# Mutating an antibody Fv against an anti-sigma factor antagonist

The target is an anti-sigma factor antagonist from an unclassified member of the Bacteroidota, possibly one domain of it.

Target, whose residues carry no prefix below: MEIKTEKRDSVVILSVSGRIDVNISTQLEKEVVSNIESNNINIIVDCTNLDYISSSGLRVLLLGLKKTTALKGNFILCNLNKNIAEIFDISGFTSIFKICENVEQAINSLG

Starting antibody, with heavy (H:) and light (L:) chains each numbered sequentially: VH: EVQLVQSGAEVKKPGASVKVSCKASGYKFTLFETHWVRQAPGQGLEWMGRIEPKYGETNYAQKFQGRVTMTRDTSISTAYMELSRLRSDDTAVYYCARQGLMYWGQGTLVTVSS VL: QSVLTQPPSVSEAPRQRVTISCSGSSSFIILDLAHWYQQLPGKAPKLLIYYDDYRRAGVSDRFSGSKSGTSASLAISGLQSEDEADYYCAAQESSSGDPVFGGGTKLTVL

The predicted pose of the binder on its target:
């Protein structure tokens, strides 16, 4: 399980892997908030290796969306496997998040 | 269609325990938490806790820590909530709900009386 | 004080508009992701509005949600007798993400 941060030009890529339980949700929140407070308001969450996400983790993603939107930034999710995509769909995320196939598509959408 | 069907009403004496079941259908039970919420007569909604069904991880509201146990049987897509050392103010309707709290069971009335 | 605060009751005449408020502490409850439930007598709660202002499919557009600062609101226009119910706001506790419900508001259509 790991959260990795990578900066590419004006975009921060947060790569999440394994299980996002309550403890990891706290770490993810710190990464999201610290980046936004450092004026990195375009954030891509790369879910390539994400296997599970708790309600606590979903809350962090929603918080990131709300904070970046308030600053006229972007919060994009990508690389969802079938199970994660189903969790997001039923949780209403497909109505409110931009979801891209991969990191390159997400970067390109920021035109 | 998503359904959560709960076990029937129960009458218990103080000091006893109750175990309410919640059978899920219409979705992949192992993908979603099951939450439990109760409502005493004439009162508001009170969140009790949740269980992640694949690995059995639980989180309980502090008020119920030590008295509540949430479990599940993934082979029959059923979640359970057990409340021990019952007292009269535990009289309430107990609901299960799927993660996101968009789909709720019909509720189970538990009456605790001497 | 650590809970979501709603007025205990509101009332308004048929075909009018009513607003139900929900407020919480910004240091304890993040209200940016408020949800609204309708509960008819003897029934389970029914989700109407999620994530502040998104309406659940099948819910009448007479129902709308909004947010201002640390306060969220549910508005119901064109009031009908069928709207008489208890209404609950919900949010997440800031440190755990656990659901927190407001105390509920009884709506009477006079």
């Amino acid at each position: 399980m790991e959260i990795k941060t990578e900066k590419r030009d004006s975009v921060v890529i947060l790569s999440v892997s394994g299980r996002i339980d309550v403890n990891i949700s706290t770490q993810l929140e710190k990464e999201v908030v610290s980046n936004i407070e450092s004026n990195n308001i375009n954030i891509i969450v790369d879910c390539t290796n994400l296997d599970y996400i708790s309600s606590s983790g979903l809350r962090v993603l929603l918080l990131g969306l709300k904070k970046t939107t308030a600053l006229k930034g972007n919060f994009i999710l990508c690389n969802l496997n079938k199970n994660i995509a189903e969790i997001f769909d039923i949780s209403g995320f497909t109505s409110i998040f931009k979801i891209c196939e991969n990191v390159e598509q997400a970067i390109n959408s920021l035109g | 269609e998503v359904q959560l069907v709960q076990s029937g009403a129960e009458v218990k004496k103080p000091g006893a325990s109750v175990k309410v079941s919640c059978k899920a259908s219409g979705y992949k039970f192992t993908l979603f938490e099951t939450h439990w919420v109760r409502q005493a007569p004439g009162q508001g909604l009170e969140w009790m806790g949740r269980i992640e069904p694949k690995y059995g991880e639980t989180n309980y509201a502090q008020k119920f820590q030590g008295r509540v146990t949430m479990t599940r049987d993934t082979s029959i897509s059923t979640a359970y909530m057990e409340l021990s050392r019952l007292r009269s103010d535990d009289t309430a309707v107990y609901y299960c709900a799927r993660q996101g709290l968009m789909y709720w069971g019909q509720g189970t009335l538990v009456t605790v009386s001497s | 004080q650590s809970v979501l605060t709603q007025p205990p009751s509101v009332s308004e005449a048929p075909r009018q508009r009513v607003t139900i408020s929900c407020s919480g502490s910004s240091s304890f409850i993040i209200l940016d992701l408020a949800h609204w439930y309708q509960q008819l007598p003897g029934k389970a709660p029914k989700l109407l509005i999620y994530y502040d202002d998104y309406r659940r499919a099948g819910v009448s557009d007479r129902f709308s949600g909004s947010k201002s600062g640390t306060s969220a609101s549910l508005a119901i226009s064109g009031l009908q007798s069928e709207d008489e119910a208890d209404y609950y706001c919900a949010a997440q506790e800031s440190s755990s993400g656990d659901p927190v419900f407001g105390g509920g508001t009884k709506l009477t259509v006079l």

Every structure here is a computed model, and whether a mutation helps, hurts or leaves binding alone is likewise a computational verdict, not a measurement.

## H:Q99M

This mutation sits in CDR-H3, the third heavy-chain loop. Predicted affinity rises by a large margin, and M99 joins the template. In the starting design, Q99 only grazes the target's I53, S54, S55 and L58. M99 packs against S54 and L58 and also reaches I87 and I90. The likely reason is polarity: a greasy, unbranched side chain suits a patch rich in leucine and isoleucine better than an amide does. Elsewhere, L:Y50 picks up a hydrogen bond to the target's S95.

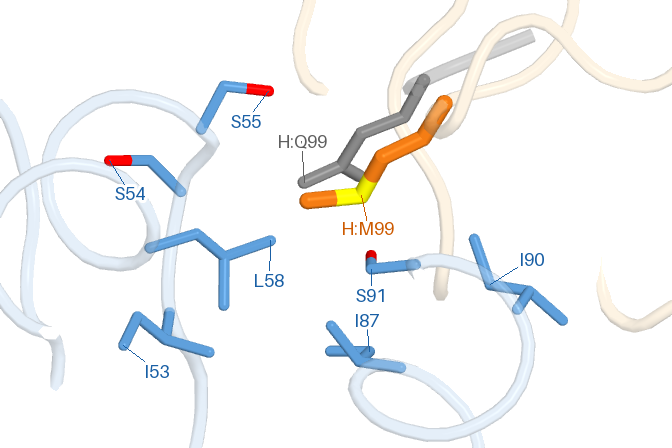
Close-up of H:Q99M, with the old side chain in gray, the new one in orange and target residues I53, S54, S55, L58, I87, I90 and S91 in blue. In every panel, a dashed line is a polar contact in that particular model; the text counts only contacts that most of the models share.

## L:S95K

S95 lies in CDR-L3, and here it becomes a lysine. Predicted affinity is essentially unchanged, so the template keeps its serine. The old residue makes only slight contact with the target's R59, and the new one does no more. Lysine is longer and positively charged, but its neighbor on the target is positive too, so there is probably little for the added charge to gain.

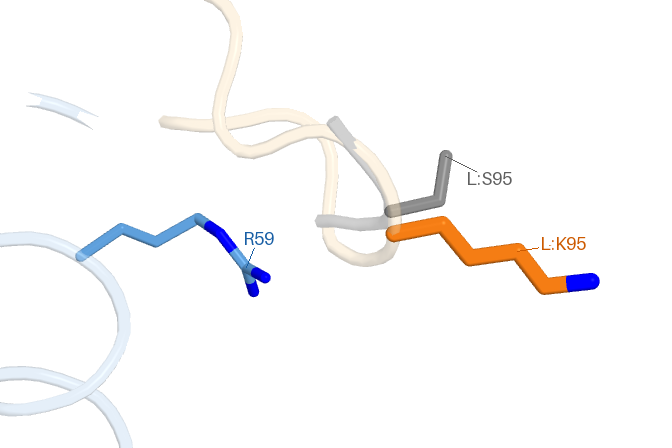
Close-up of L:S95K beside target residue R59.

## L:L31N

In CDR-L1, a hydrophobic leucine gives way to a polar asparagine. Predicted affinity falls, and the template stays as it is. L:L31 has no steady contact with the target, whereas N31 makes a hydrogen bond to K66 through its own backbone. That gain comes with a loss, because the backbone hydrogen bond from L:S94 to the target's R59 disappears. One bond replaces another, so the contacts only partly account for the result.

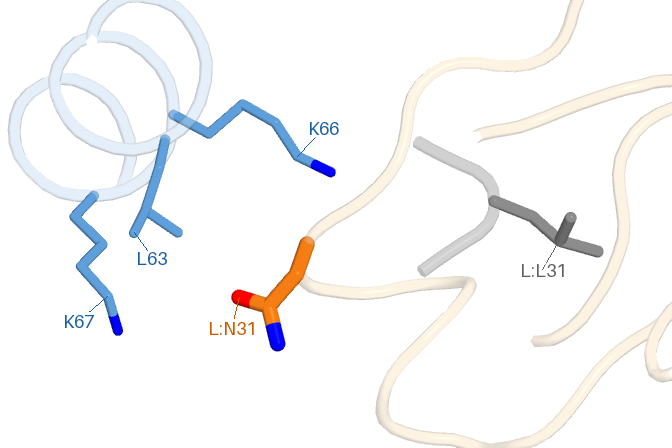
Close-up of L:L31N, the old binder laid onto the new pose, with target residues L63, K66 and K67.

## H:F32I with L:S95Y

This mutant pairs a change in CDR-H1 with one in CDR-L3. Its predicted affinity matches the template's, and neither mutation is carried forward. At H:32, phenylalanine packs on the target's E86, I87 and I90; isoleucine keeps the two isoleucines but loses E86, as might be expected of a smaller side chain. At L:95, tyrosine gains a backbone hydrogen bond to T26. Meanwhile H:M99 gives up I87 and I90 and settles on S55, and L:D32 no longer packs on K66. Since the two mutations arrive together, one could be masking the effect of the other.

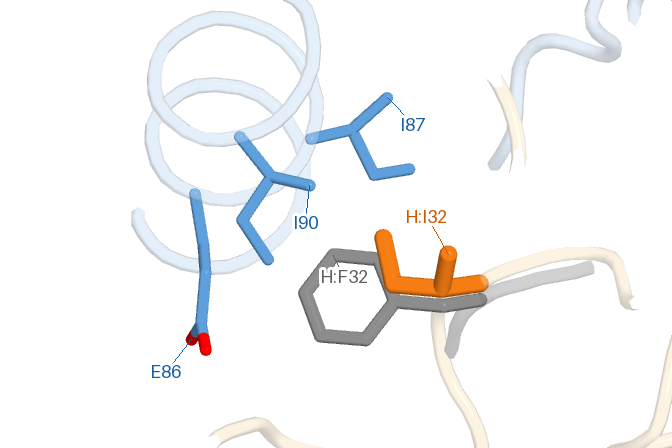
Close-up of H:F32I with target residues E86, I87 and I90.

## H:F32L

Now H:F32 changes alone, to leucine. Predicted affinity falls, and phenylalanine stays in the template. Of its packing on E86, I87 and I90, leucine retains only the part against I90. The whole pose shifts as well: H:R50 loses its hydrogen bond to S56, and L:D32 loses both its packing and its salt bridge with K66, while L:Y51 gains a backbone hydrogen bond to that same lysine. The loss of a broad aromatic face probably contributes, although the shift makes it hard to say how much.

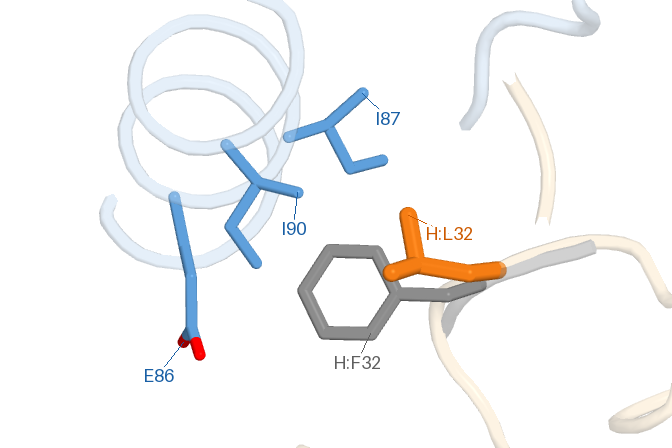
Close-up of H:F32L with target residues E86, I87 and I90.

## H:N59Q

H:N59 is in CDR-H2, and glutamine extends it while keeping the same amide chemistry. Predicted affinity holds level, and the template is not altered. Both side chains do no more than skim the target's V22. A polar amide has little to offer a valine, which may be why extra length makes no difference.

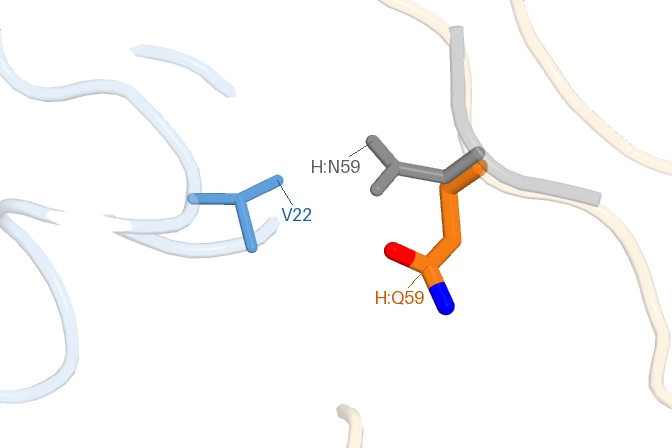
Close-up of H:N59Q with target residue V22.

## L:P99E

This mutation replaces a proline in CDR-L3 with a negatively charged glutamate. Predicted affinity rises, and E99 enters the template. Proline has no steady contact with the target, and glutamate makes only a light one with S55. More changes around it: L:L33 adds packing on R59 and L63, while H:M99 moves onto S55 and away from L58, I87 and I90. With contacts both won and lost, and so little made by E99 itself, the model does not clearly explain the gain.

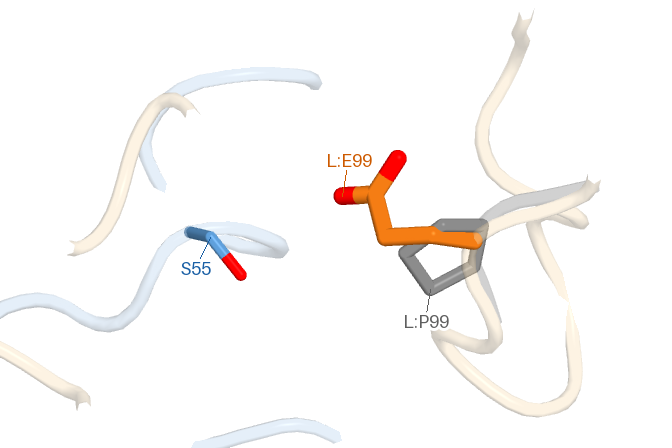
Close-up of L:P99E, the old binder laid onto the new pose, with target residue S55.

## L:G97N

Still in CDR-L3, a glycine acquires an asparagine side chain. Predicted affinity falls, so glycine remains in the template. G97 passes close to the target's V22 and S56 with only faint contact, whereas N97 packs directly on V22. More contact does not help here, perhaps because a polar side chain is a poor partner for a hydrophobic valine.

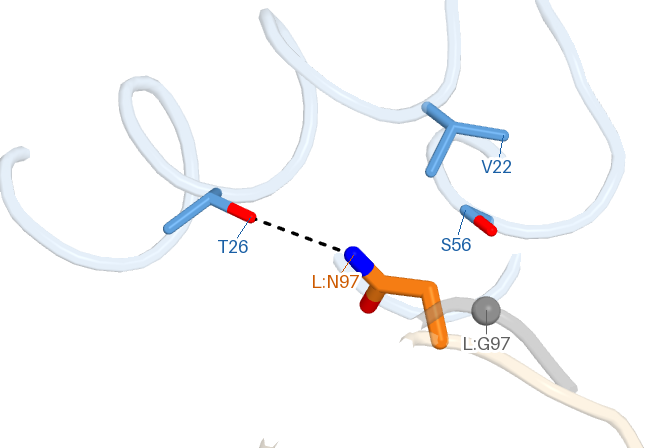
Close-up of L:G97N with target residues V22, T26 and S56.

## L:Y54I

L:Y54 belongs to CDR-L2, and isoleucine takes away its ring and hydroxyl. Predicted affinity falls, and the template retains tyrosine. By this stage Y54 packs on the target's L62, K66 and I96; I54 holds on to I96 alone. Isoleucine is hydrophobic enough for this spot, so the shortfall is more likely one of size.

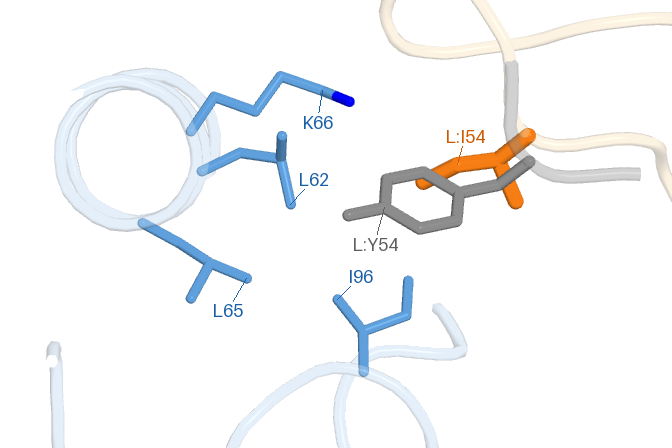
Close-up of L:Y54I with target residues L62, L65, K66 and I96.

## H:K28R with H:Y55R

Two heavy-chain positions become arginine together, one in CDR-H1 and one in CDR-H2. Predicted affinity rises, and both mutations enter the template. In the current template K28 scarcely meets N83 and E86, but R28 hydrogen-bonds to N83 and both packs on and forms a salt bridge with E86. At H:55, tyrosine packs on the target's R19; arginine still does, though it now sets two positive charges near each other. The new pairing of opposite charges at E86 is the more plausible source of the gain, but no mutant separates the two changes.

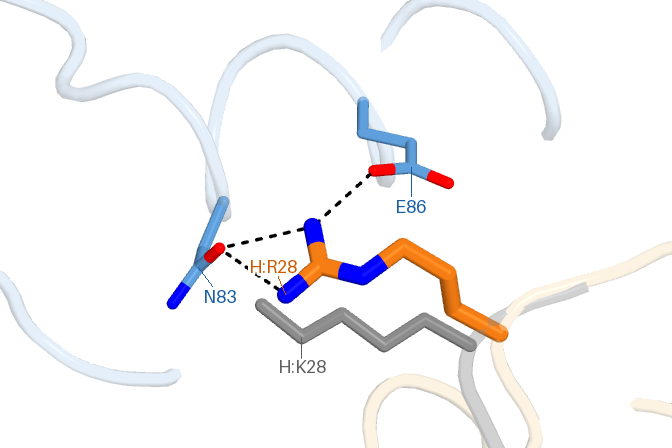
Close-up of H:K28R with target residues N83 and E86.

## H:E33W with L:S95A

A bulky tryptophan replaces the acid in CDR-H1, while L:S95 in CDR-L3 is trimmed to alanine. Predicted affinity falls steeply, and the template keeps both original residues. In the template, H:E33 packs on S54 and S55 and hydrogen-bonds to S55, at both its side chain and its backbone. L:S95 makes only slight contact with V22 and T26. The model of this mutant is too uncertain for its new contacts to be read. Tryptophan cannot carry glutamate's charge, which may matter, but the paired design leaves the blame unassigned.

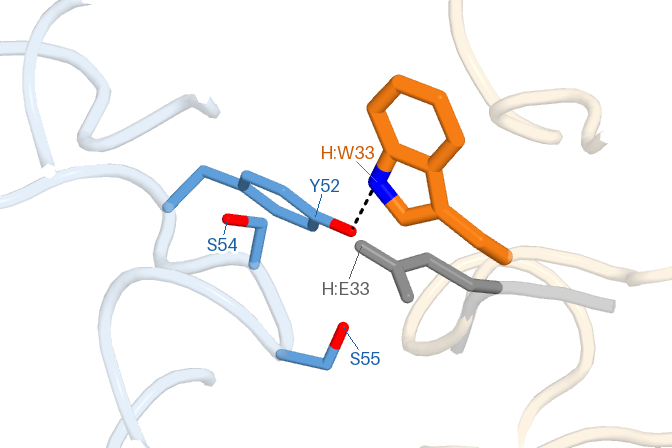
Close-up of H:E33W with target residues Y52, S54 and S55.

## H:E57Q with L:Y54R

Here a CDR-H2 glutamate loses its charge, and the CDR-L2 tyrosine becomes arginine. Predicted affinity falls, and neither mutation is kept. H:E57 forms a salt bridge with the target's R19; Q57 cannot, and merely brushes D21. L:Y54 packs on L62, K66 and I96, of which R54 retains only I96. Nearby, the salt bridge to K66 passes from L:D53 to L:D52. Either mutation could plausibly cost affinity, one through lost charge and the other through lost packing, and their shares cannot be told apart.

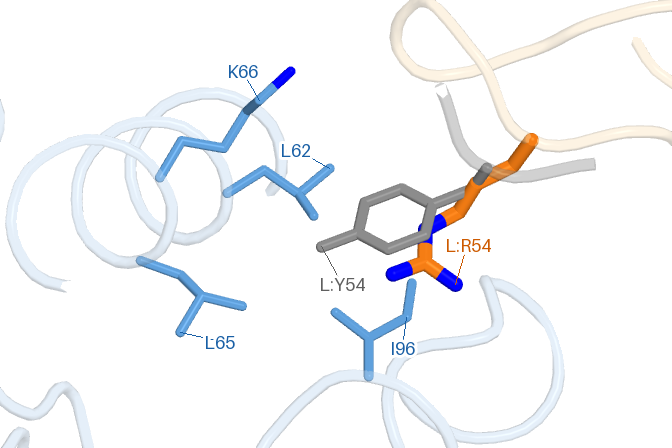
Close-up of L:Y54R with target residues L62, L65, K66 and I96.

## L:Y54P

The same CDR-L2 tyrosine now becomes proline, on its own. Predicted affinity drops sharply, and tyrosine stays. P54 has no steady contact with the target, so the packing on L62, K66 and I96 is gone entirely. Neighboring residues rearrange: L:Y50 trades I96 for F93, L:Y51 loses F93 and its backbone bond to K66, and L:D32 makes a backbone bond to K66 instead. Proline is probably too small to fill tyrosine's place.

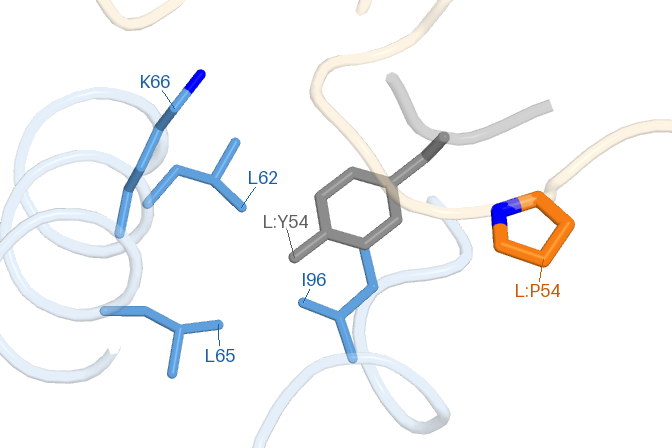
Close-up of L:Y54P with target residues L62, L65, K66 and I96.

## H:E33D

Aspartate keeps the negative charge of H:E33 in CDR-H1 but is shorter. Predicted affinity falls steeply even so, and glutamate remains in the template. E33's packing on S54 and S55 and its hydrogen bonds to S55 all vanish, and D33 hydrogen-bonds to the target's Y52 instead. Charge alone is evidently not sufficient in the model; the shorter side chain probably falls short of S55.

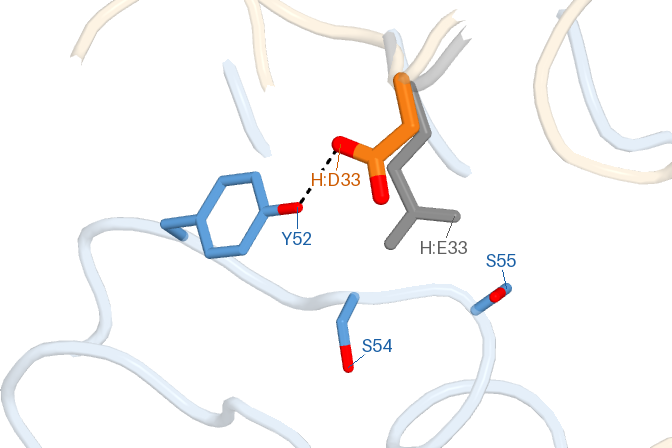
Close-up of H:E33D with target residues Y52, S54 and S55.

## H:R50Y

In CDR-H2, a charged arginine becomes an aromatic tyrosine. Predicted affinity is no different, and the template keeps arginine. R50 hydrogen-bonds to the target's S55, while Y50 just touches S55 and V22. Losing that bond appears to cost little, and the contacts do not show what makes up for it.

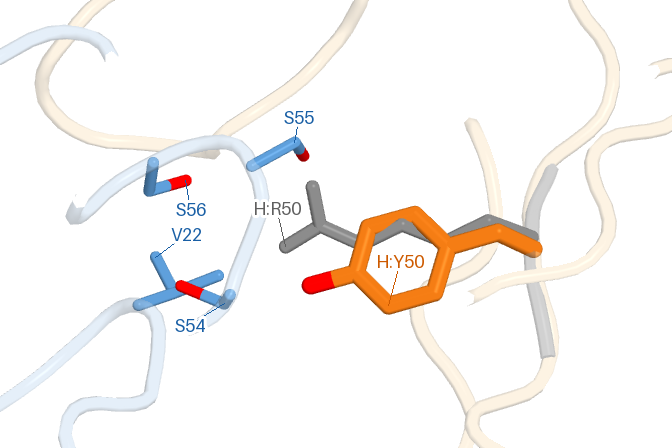
Close-up of H:R50Y with target residues V22, S54, S55 and S56.

## The final design

The best design overall is the template that emerged from the H:K28R and H:Y55R mutant. It carries H:Q99M, L:P99E, H:K28R and H:Y55R, and its predicted affinity is far above that of the starting antibody.

Final antibody, heavy and light chains: VH: EVQLVQSGAEVKKPGASVKVSCKASGYRFTLFETHWVRQAPGQGLEWMGRIEPKRGETNYAQKFQGRVTMTRDTSISTAYMELSRLRSDDTAVYYCARMGLMYWGQGTLVTVSS VL: QSVLTQPPSVSEAPRQRVTISCSGSSSFIILDLAHWYQQLPGKAPKLLIYYDDYRRAGVSDRFSGSKSGTSASLAISGLQSEDEADYYCAAQESSSGDEVFGGGTKLTVL

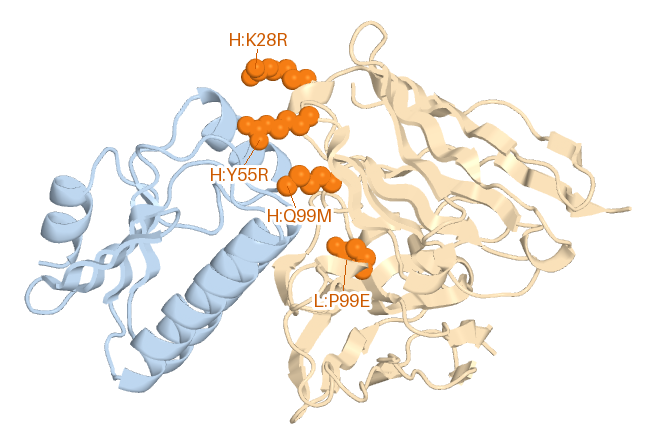
The whole final complex, with the target in pale blue, the binder in pale orange and the side chains that differ from the start as orange spheres.

## What this target wants from a binder

The predictions favor hydrophobic side chains over the target's exposed leucines and isoleucines. At H:99, methionine is strongly preferred to glutamine. At L:54, tyrosine is the best residue tried: isoleucine and proline each do worse alone, and arginine does worse alongside H:E57Q. At H:32, phenylalanine is safer than leucine, while isoleucine remains unsettled because it was tested only with L:S95Y.

Near S54 and S55, they favor glutamate at H:33, with both its charge and its length; even aspartate is a costly substitute. Charge also seems useful at the edges. Arginine at H:28 can pair with E86, and an acid at H:57 can pair with R19, though each was tested only in combination.

Other positions look more tolerant. H:N59Q, H:R50Y and L:S95K change little, so they are modest places to seek affinity. Glutamate at L:99 is favored for reasons the contacts leave open. What the predictions advise against is shrinking L:Y54, shortening H:E33, or adding asparagine at L:31 or L:97.